Reading a nanobody interface with a bacterial transcriptional regulator

Our target is a bacterial transcriptional regulator, or possibly one domain of it. Its sequence is: MAEVLSALADPTRRRILDALAAHGEATATVLATELPVSRQAIVKHLGVLDQAGLVAGHRAGREARYRVIPERLGITARWMDRLAADWDTRLSVIKQLAEDPAADTPPAESRASEQPKAP

The site is mostly helical, formed by two stretches of the chain that present both charged and hydrophobic side chains. We approach it with a nanobody, whose starting sequence is: QVQLQESGGGLVQPGGSLRLSCAASGFKGLFSVMSWVRQAPGEGREWVSVISFFGSLIYYVDSVKGRFTIARDNVKNTLYLLMDSLKSDDTAVYYCAKGKTFTAGGDADYWGQGTQVTVSS

Backbone model:
């Protein structure tokens, strides 16, 4: 979970994910025509996304083609939903303070509850 | 399960403004692409605007550029269309749509019921 959240914290990586989802599949060269970053920077960002399990690359011709892997993000979203349900008051305070969404802060993970033994 | 519900339509004079909202329920919208699509009587559907999941890709049909603004709030699961400088040609039923691909005129998985916008003196 921390790897996915860290990967999503960067606005450029979010732009890359939007572009990959829009294309279905794309190369770093194609992404460089649409984003205000160098191809080399895009390759580096794709590496971080790949390590987080958010994209997958496969060779098809001269360059690797990348696509979004929705399953990892879906697992993270379900985890965040459970966290929000358990800590709704704290997230509500943070949301009220974040009037400008460009500066959103990750949800507070101040402590994990110990798991009770199975009944 | 998945429901899209538009609101904010109405009657306005030329040059007026409206804000359309689309409340989404029953899904998280992961990688969803959301759209505003309009249809005037006797005409085909026209994709007015499209926005990607993170909002980094936005499309507007040429006739509304500079006048309309699309936005989405993934926390509230709400899509907005701010319409300024309205013209009689903007008169239509406006639909909220949710799909997987960033295309105008592409497939949409879910559609709202529509909200009427009428621009008339």
């Amino acid at each position: 979970m921390a790897e996915v959240l860290s990967a999503l914290a960067d606005p450029t990586r979010r732009r890359i994910l939007d572009a990959l989802a829009a294309h279905g599949e794309a190369t770093a060269t194609v992404l460089a025509t649409e984003l205000p970053v160098s191809r080399q920077a895009i390759v580096k960002h794709l590496g971080v996304l790949d390590q987080a399990g958010l994209v997958a690359g496969h060779r098809a011709g001269r360059e690797a083609r990348y696509r979004v892997i929705p399953e990892r993000l879906g697992i993270t979203a379900r985890w965040m939903d459970r966290l929000a349900a358990d800590w709704d008051t704290r997230l509500s305070v943070i949301k009220q303070l974040a009037e400008d969404p460009a500066a959103d802060t990750p949800p507070a993970e101040s402590r994990a509850s110990e798991q009770p033994k199975a009944p | 399960q998945v429901q899209l519900q538009e609101s904010g339509g109405g009657l306005v004079q030329p040059g007026g403004s409206l804000r359309l909202s689309c409340a989404a329920s029953g899904f998280k919208g992961l990688f969803s692409v959301m759209s505003w699509v309009r249809q005037a009587p006797g005409e085909g559907r026209e994709w007015v605007s499209v926005i990607s999941f993170f909002g980094s890709l936005i499309y507007y049909v040429d006739s509304v550029k500079g006048r309309f603004t699309i936005a989405r709030d993934n926390v509230k699961n709400t899509l907005y269309l701010l319409m300024d400088s309205l013209k009689s040609d903007d008169t239509a039923v406006y639909y909220c749509a949710k799909g997987k691909t960033f295309t105008a005129g592409g497939d949409a998985d879910y559609w709202g019921q529509g909200t009427q916008v009428t621009v008339s003196s």

Every structure and outcome here comes from computational prediction and assessment of the interface, and none has been measured. Residues are numbered sequentially along each chain, without an antibody numbering scheme.

At the start, the binder's CDR2 loop gathers around target D18. Binder S52 and S56 form hydrogen bonds to it, as do the backbones of residues 53 through 56. In CDR1, binder L30 and F31 lie against target L73, and binder K28 forms a salt bridge with target D81. From CDR3, F102 rests on target A22. This design is our first reference, and any variant that scores above the reference replaces it.

We begin with F to W at binder position 54, which scores below the reference. The phenylalanine lies against target R14, L17 and D18, while its backbone bonds to D18. With tryptophan, the binder cannot be placed reliably. The double ring may be too large for this spot.

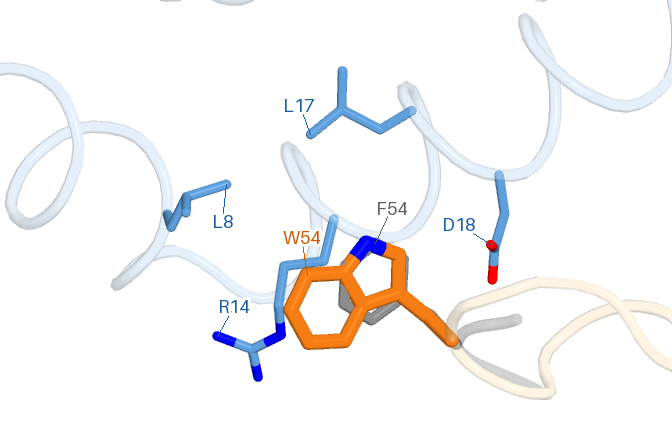
F to W at position 54, with the old side chain in gray, the new one in orange, and target L8, R14, L17 and D18 in blue. These views use one predicted model apiece and draw its polar contacts as dashes; the discussion ignores those that don't recur across predictions.

F to D at position 54 also scores below the reference, and its binding geometry is uncertain. Aspartate gives up the ring's hydrophobic surface and would put a negative charge near target D18. Either change could account for the result.

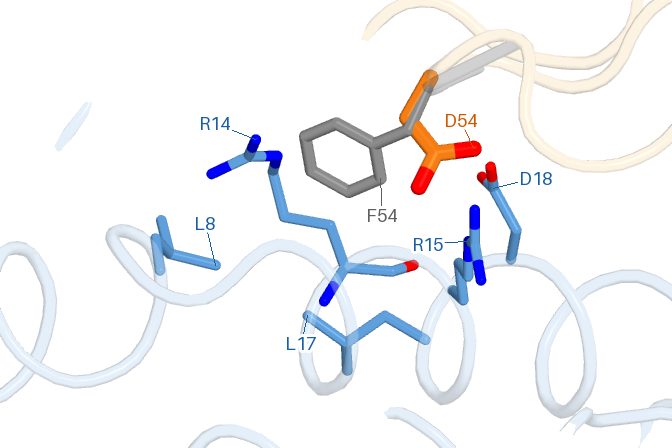
F to D at position 54, laid onto the reference pose beside target L8, R14, R15, L17 and D18.

With F to Y at position 54, the variant again scores below the reference. Only a hydroxyl is added, yet no dependable arrangement emerges. Perhaps the surface around target L17 has little tolerance for extra length or polarity. We keep F54.

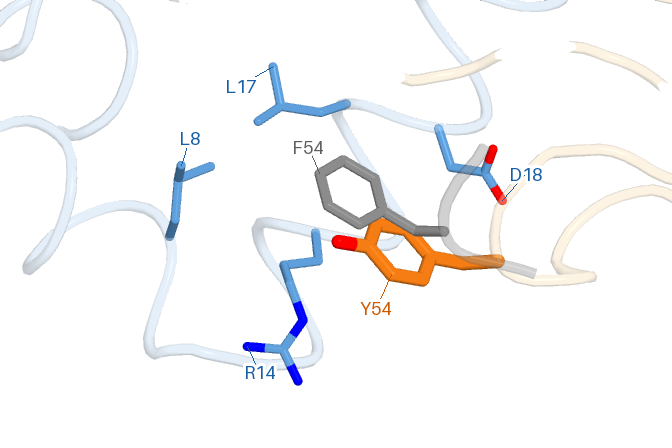
F to Y at position 54, with target L8, R14, L17 and D18.

Next door, G to A at position 55 scores about level with the reference, so glycine stays. Its backbone hydrogen bond to target D18 gives way to a glancing contact, the binder shifts, and the salt bridge from binder K28 to target D81 disappears. The contacts do not explain why these losses cost so little.

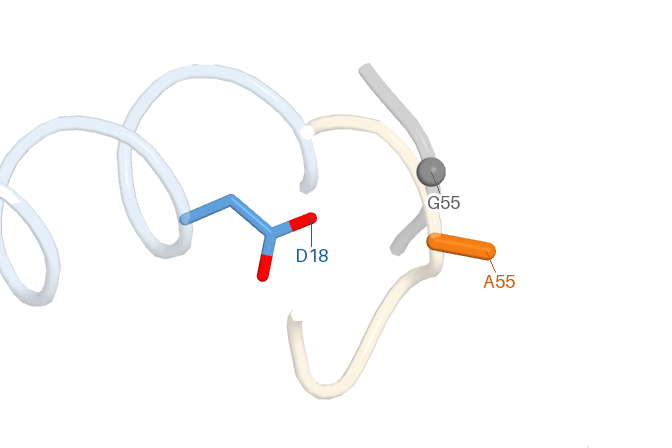
G to A at position 55, beside target D18.

G to P at position 55 scores below the reference and leaves the binder's placement in doubt. Proline lacks a backbone amide hydrogen and restricts how a loop can turn, so it probably disturbs the loop around target D18 more than alanine does.

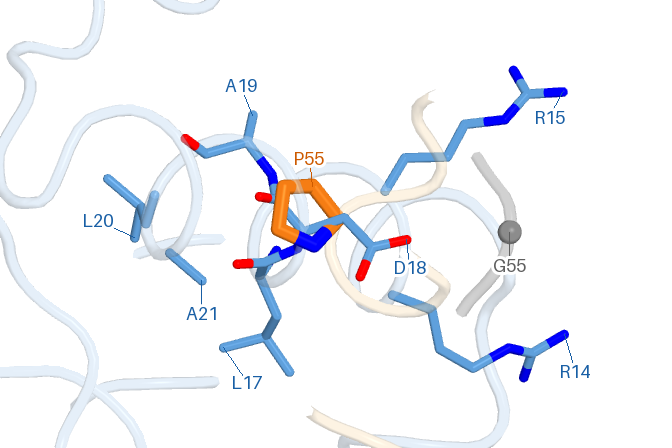
G to P at position 55, laid onto the reference pose near target residues including R14, R15, L17 and D18.

Now S to T at position 56, which scores above the reference and is carried forward. Threonine keeps serine's contacts with target R15 and D18, including the backbone and side-chain hydrogen bonds to D18. The binder shifts and loses its K28 salt bridge. The contacts offer no clear reason for the gain, though the added methyl may steady the hydroxyl in a useful orientation.

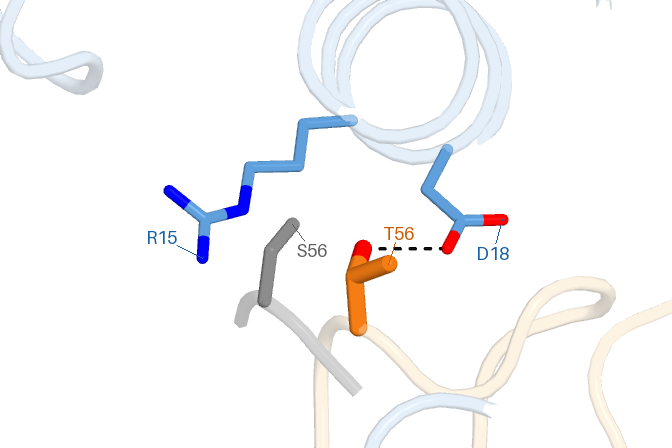
S to T at position 56, with target R15 and D18.

Further along CDR2, L to F at position 57 scores below the reference. Leucine touches target D18, whereas phenylalanine touches both D18 and A19, with the binder in a different pose. The ring may fit only by moving the binder into a less favorable arrangement. Notice that reaching more of the target need not improve a design.

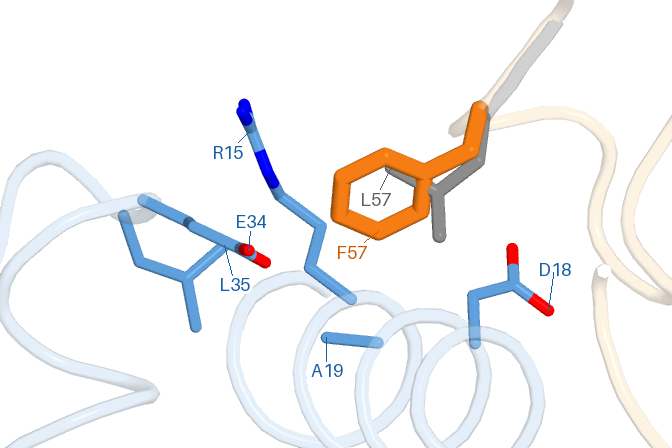
L to F at position 57, with the old binder laid onto the new pose near target R15, D18, A19, E34 and L35.

For L to M at position 57, the variant scores on a par with the reference. Methionine keeps the contact with target D18 and reaches A22, and binder N77 gains a hydrogen bond to target D81. A flexible chain seems easier to accommodate than a ring, but it brings no clear advantage, and L57 remains.

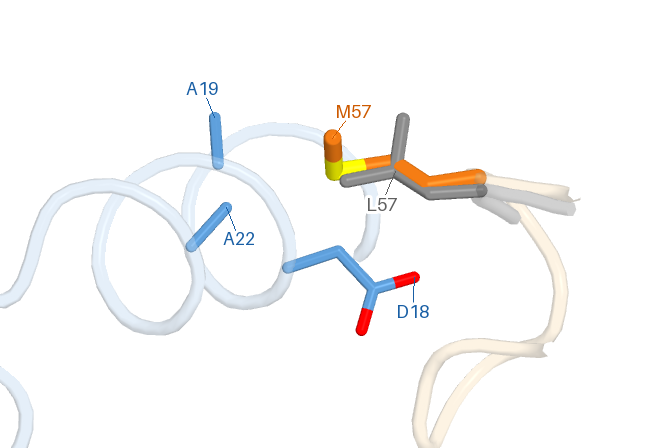
L to M at position 57, with target D18, A19 and A22.

Turning to CDR1, S to L at position 32 scores far above the reference. Serine has no consistent contact with the target, while leucine settles against target A21, V68 and P70. These nonpolar residues come from both stretches of the site, and covering them with a hydrophobic side chain is a plausible source of the gain.

The binder also shifts. Its F53 now meets target L73 and its F102 forms a hydrogen bond between main chains with target A22, while its F31 lets go of target V68 and L73. So one mutation rearranges contacts in all three loops, and L32 joins the reference.

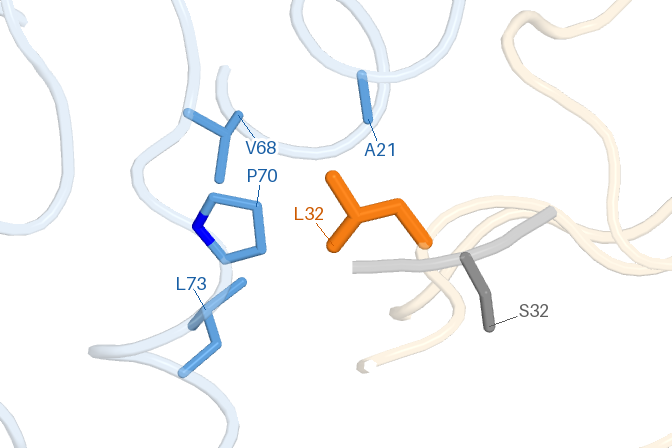
S to L at position 32, with target A21, V68, P70 and L73.

Back in CDR2, T to R at position 56 scores far below the reference, with no trustworthy pose. You might expect arginine to pair with target D18. But it removes the hydroxyl that bonds there, and it would bring a long, positive side chain close to target R15. Crowding and repulsion are both possible.

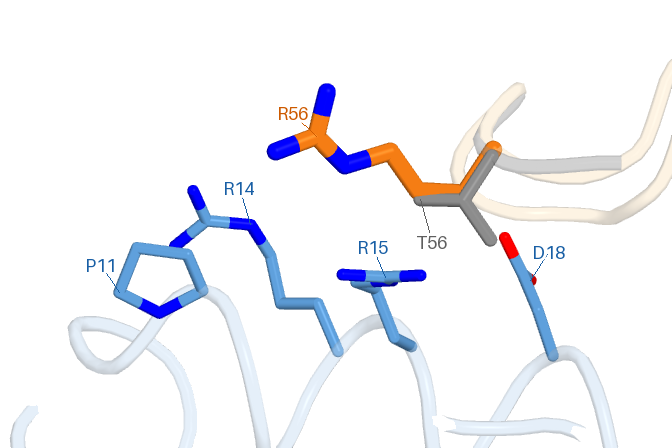
T to R at position 56, laid onto the reference pose beside target P11, R14, R15 and D18.

S to T at position 52 scores above the reference, and we keep it. Both residues touch target D18 and form a hydrogen bond to it. The pose shifts, and binder L57 loses contact with D18. As at position 56, the contacts leave the gain unexplained, although a branched side chain might hold the same hydroxyl more firmly.

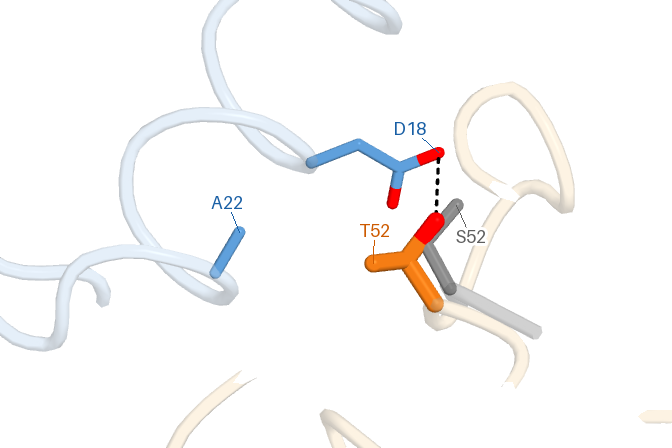
S to T at position 52, with target D18 and A22.

At the neighboring residue, F to L at position 53 scores above the reference and becomes part of it. Leucine preserves the backbone bond to target D18 and the contact with target L73. The differences appear in CDR1, where binder F27 meets target P70, binder K28 gains a backbone hydrogen bond with target R78, and binder L30 trades its packing against P70 for a bond between their backbones. A smaller hydrophobic residue may let that loop settle more comfortably.

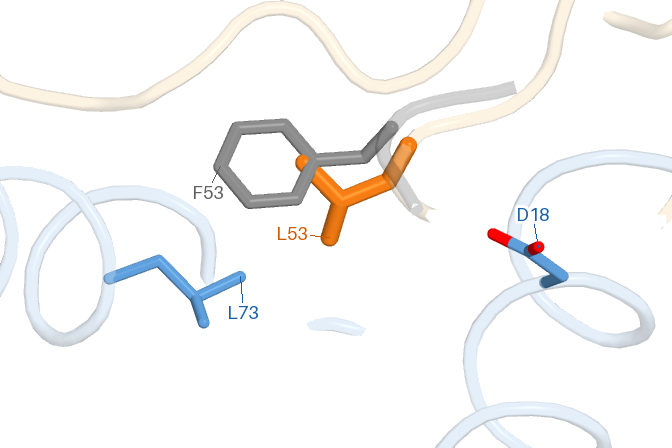
F to L at position 53, with target D18 and L73.

In CDR1, G to I at position 29 scores below the reference. Glycine only brushes target P70, E71 and G74, and isoleucine finds no lasting contact. The binder shifts and loses all three CDR1 interactions we just gained. Its K28 recovers the salt bridge to target D81 and its F31 reaches target L8, apparently without making up the difference. Glycine's small size or backbone freedom may matter to the loop's shape.

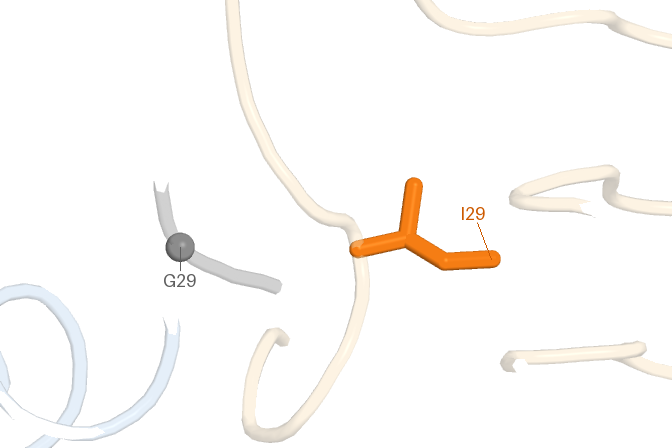
G to I at position 29, with the old binder laid onto the new pose and no target residue near enough to draw.

F to K at position 54 scores far below the reference. By now the phenylalanine touches target L8 as well as R14, L17 and D18. With lysine, the prediction cannot settle on a convincing complex. A charged, flexible chain is probably a poor substitute for the ring beside two leucines and an arginine. Together with the earlier replacements, this suggests that both shape and hydrophobicity count here.

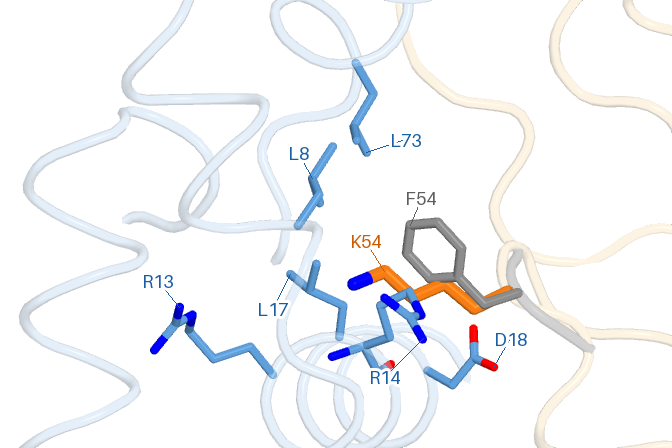
F to K at position 54, laid onto the reference pose among target L8, R13, R14, L17, D18 and L73.

With L to F at position 30, the variant scores far below the reference. Both side chains lie against target L73, G74 and A77, but the binder shifts and the backbone bond to target P70 is lost. Binder F27 also parts from target P70, binder K28 from target R78, and binder F54 from target L8. The bulkier ring seems to keep its own contacts at the expense of others.

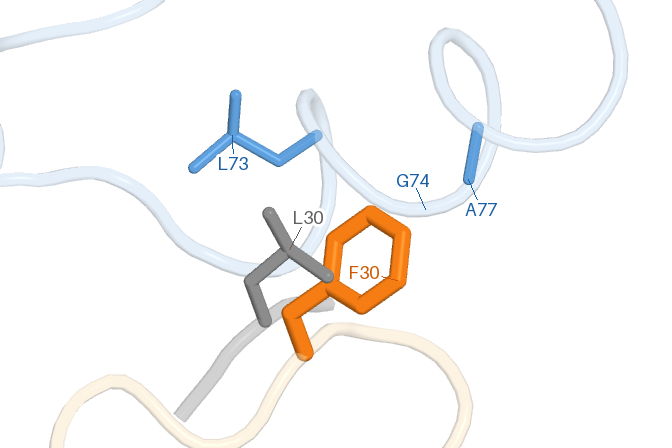
L to F at position 30, with target L73, G74 and A77.

T to R at position 52 scores far below the reference too. Arginine touches target D18 and A22, but threonine's hydrogen bond to D18 is gone and no salt bridge replaces it. Opposite charges help most when geometry lets them meet, and arginine may simply be too long.

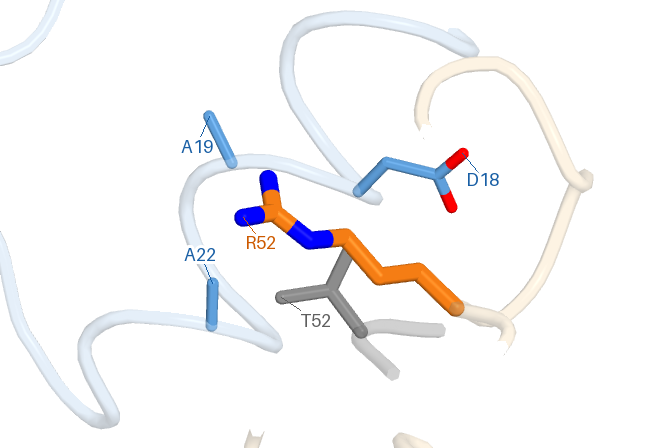
T to R at position 52, with target D18, A19 and A22.

Then T to G at position 52, which likewise scores far below the reference and yields no reliable placement. Glycine removes the side chain that bonds to and touches target D18, and it may loosen the loop. Across these variants, position 52 appears to need a compact hydroxyl-bearing residue.

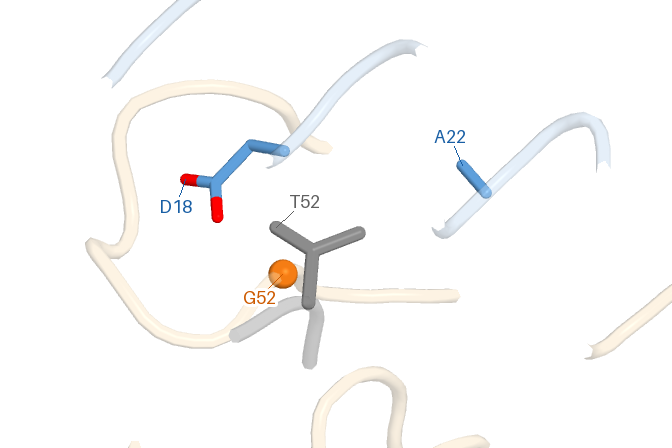
T to G at position 52, with target D18 and A22.

In CDR1 again, V to M at position 33 scores below the reference. Either residue touches target A21. Binder L57 regains its contact with target D18, but target P70 loses both its contact with binder F27 and its backbone bond with binder L30. The longer side chain may disturb how CDR1 sits.

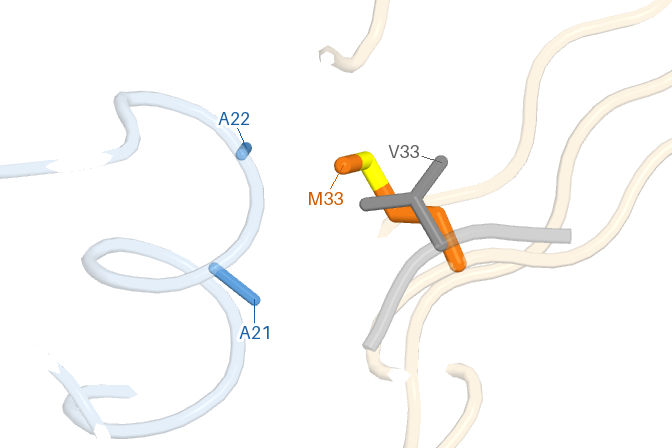
V to M at position 33, with target A21 and A22.

The best design overall therefore carries four mutations: S to L at position 32, S to T at position 52, F to L at position 53, and S to T at position 56. It scores far above the start, and its interface is predicted with confidence. Its sequence is: QVQLQESGGGLVQPGGSLRLSCAASGFKGLFLVMSWVRQAPGEGREWVSVITLFGTLIYYVDSVKGRFTIARDNVKNTLYLLMDSLKSDDTAVYYCAKGKTFTAGGDADYWGQGTQVTVSS

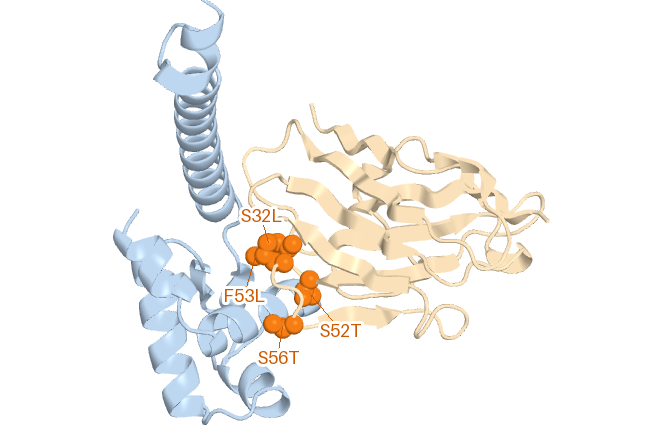
The whole final complex, with the target in pale blue, the binder in pale orange, and the side chains that differ from the start as orange spheres.

So what does this target want from a binder? The predictions favor a CDR2 loop that surrounds target D18 with hydrogen bonds, from the backbone of binder residues 53 through 56 and from small hydroxyl side chains at 52 and 56, preferably threonine. They favor leucine at 53, against target L73, and phenylalanine at 54, against target L8, R14 and L17. Alanine at 55 and methionine at 57 are tolerated without clear benefit.

In CDR1, they favor moderately sized hydrophobic residues, above all leucine at 32 against target A21, V68 and P70, along with leucine at 30 and valine at 33, while 29 stays glycine. Binder F27, K28, F102 and framework V75, which meets target M80 and D81, complete the modelled interface, though no mutation tests them directly.

The predictions argue against arginine at 52 or 56, charged residues or larger aromatics at 54, glycine at 52, proline at 55, phenylalanine at 30 or 57, and added bulk at 29 or 33. On this surface, they reward side chains that fit while leaving the surrounding hydrogen bonds in place.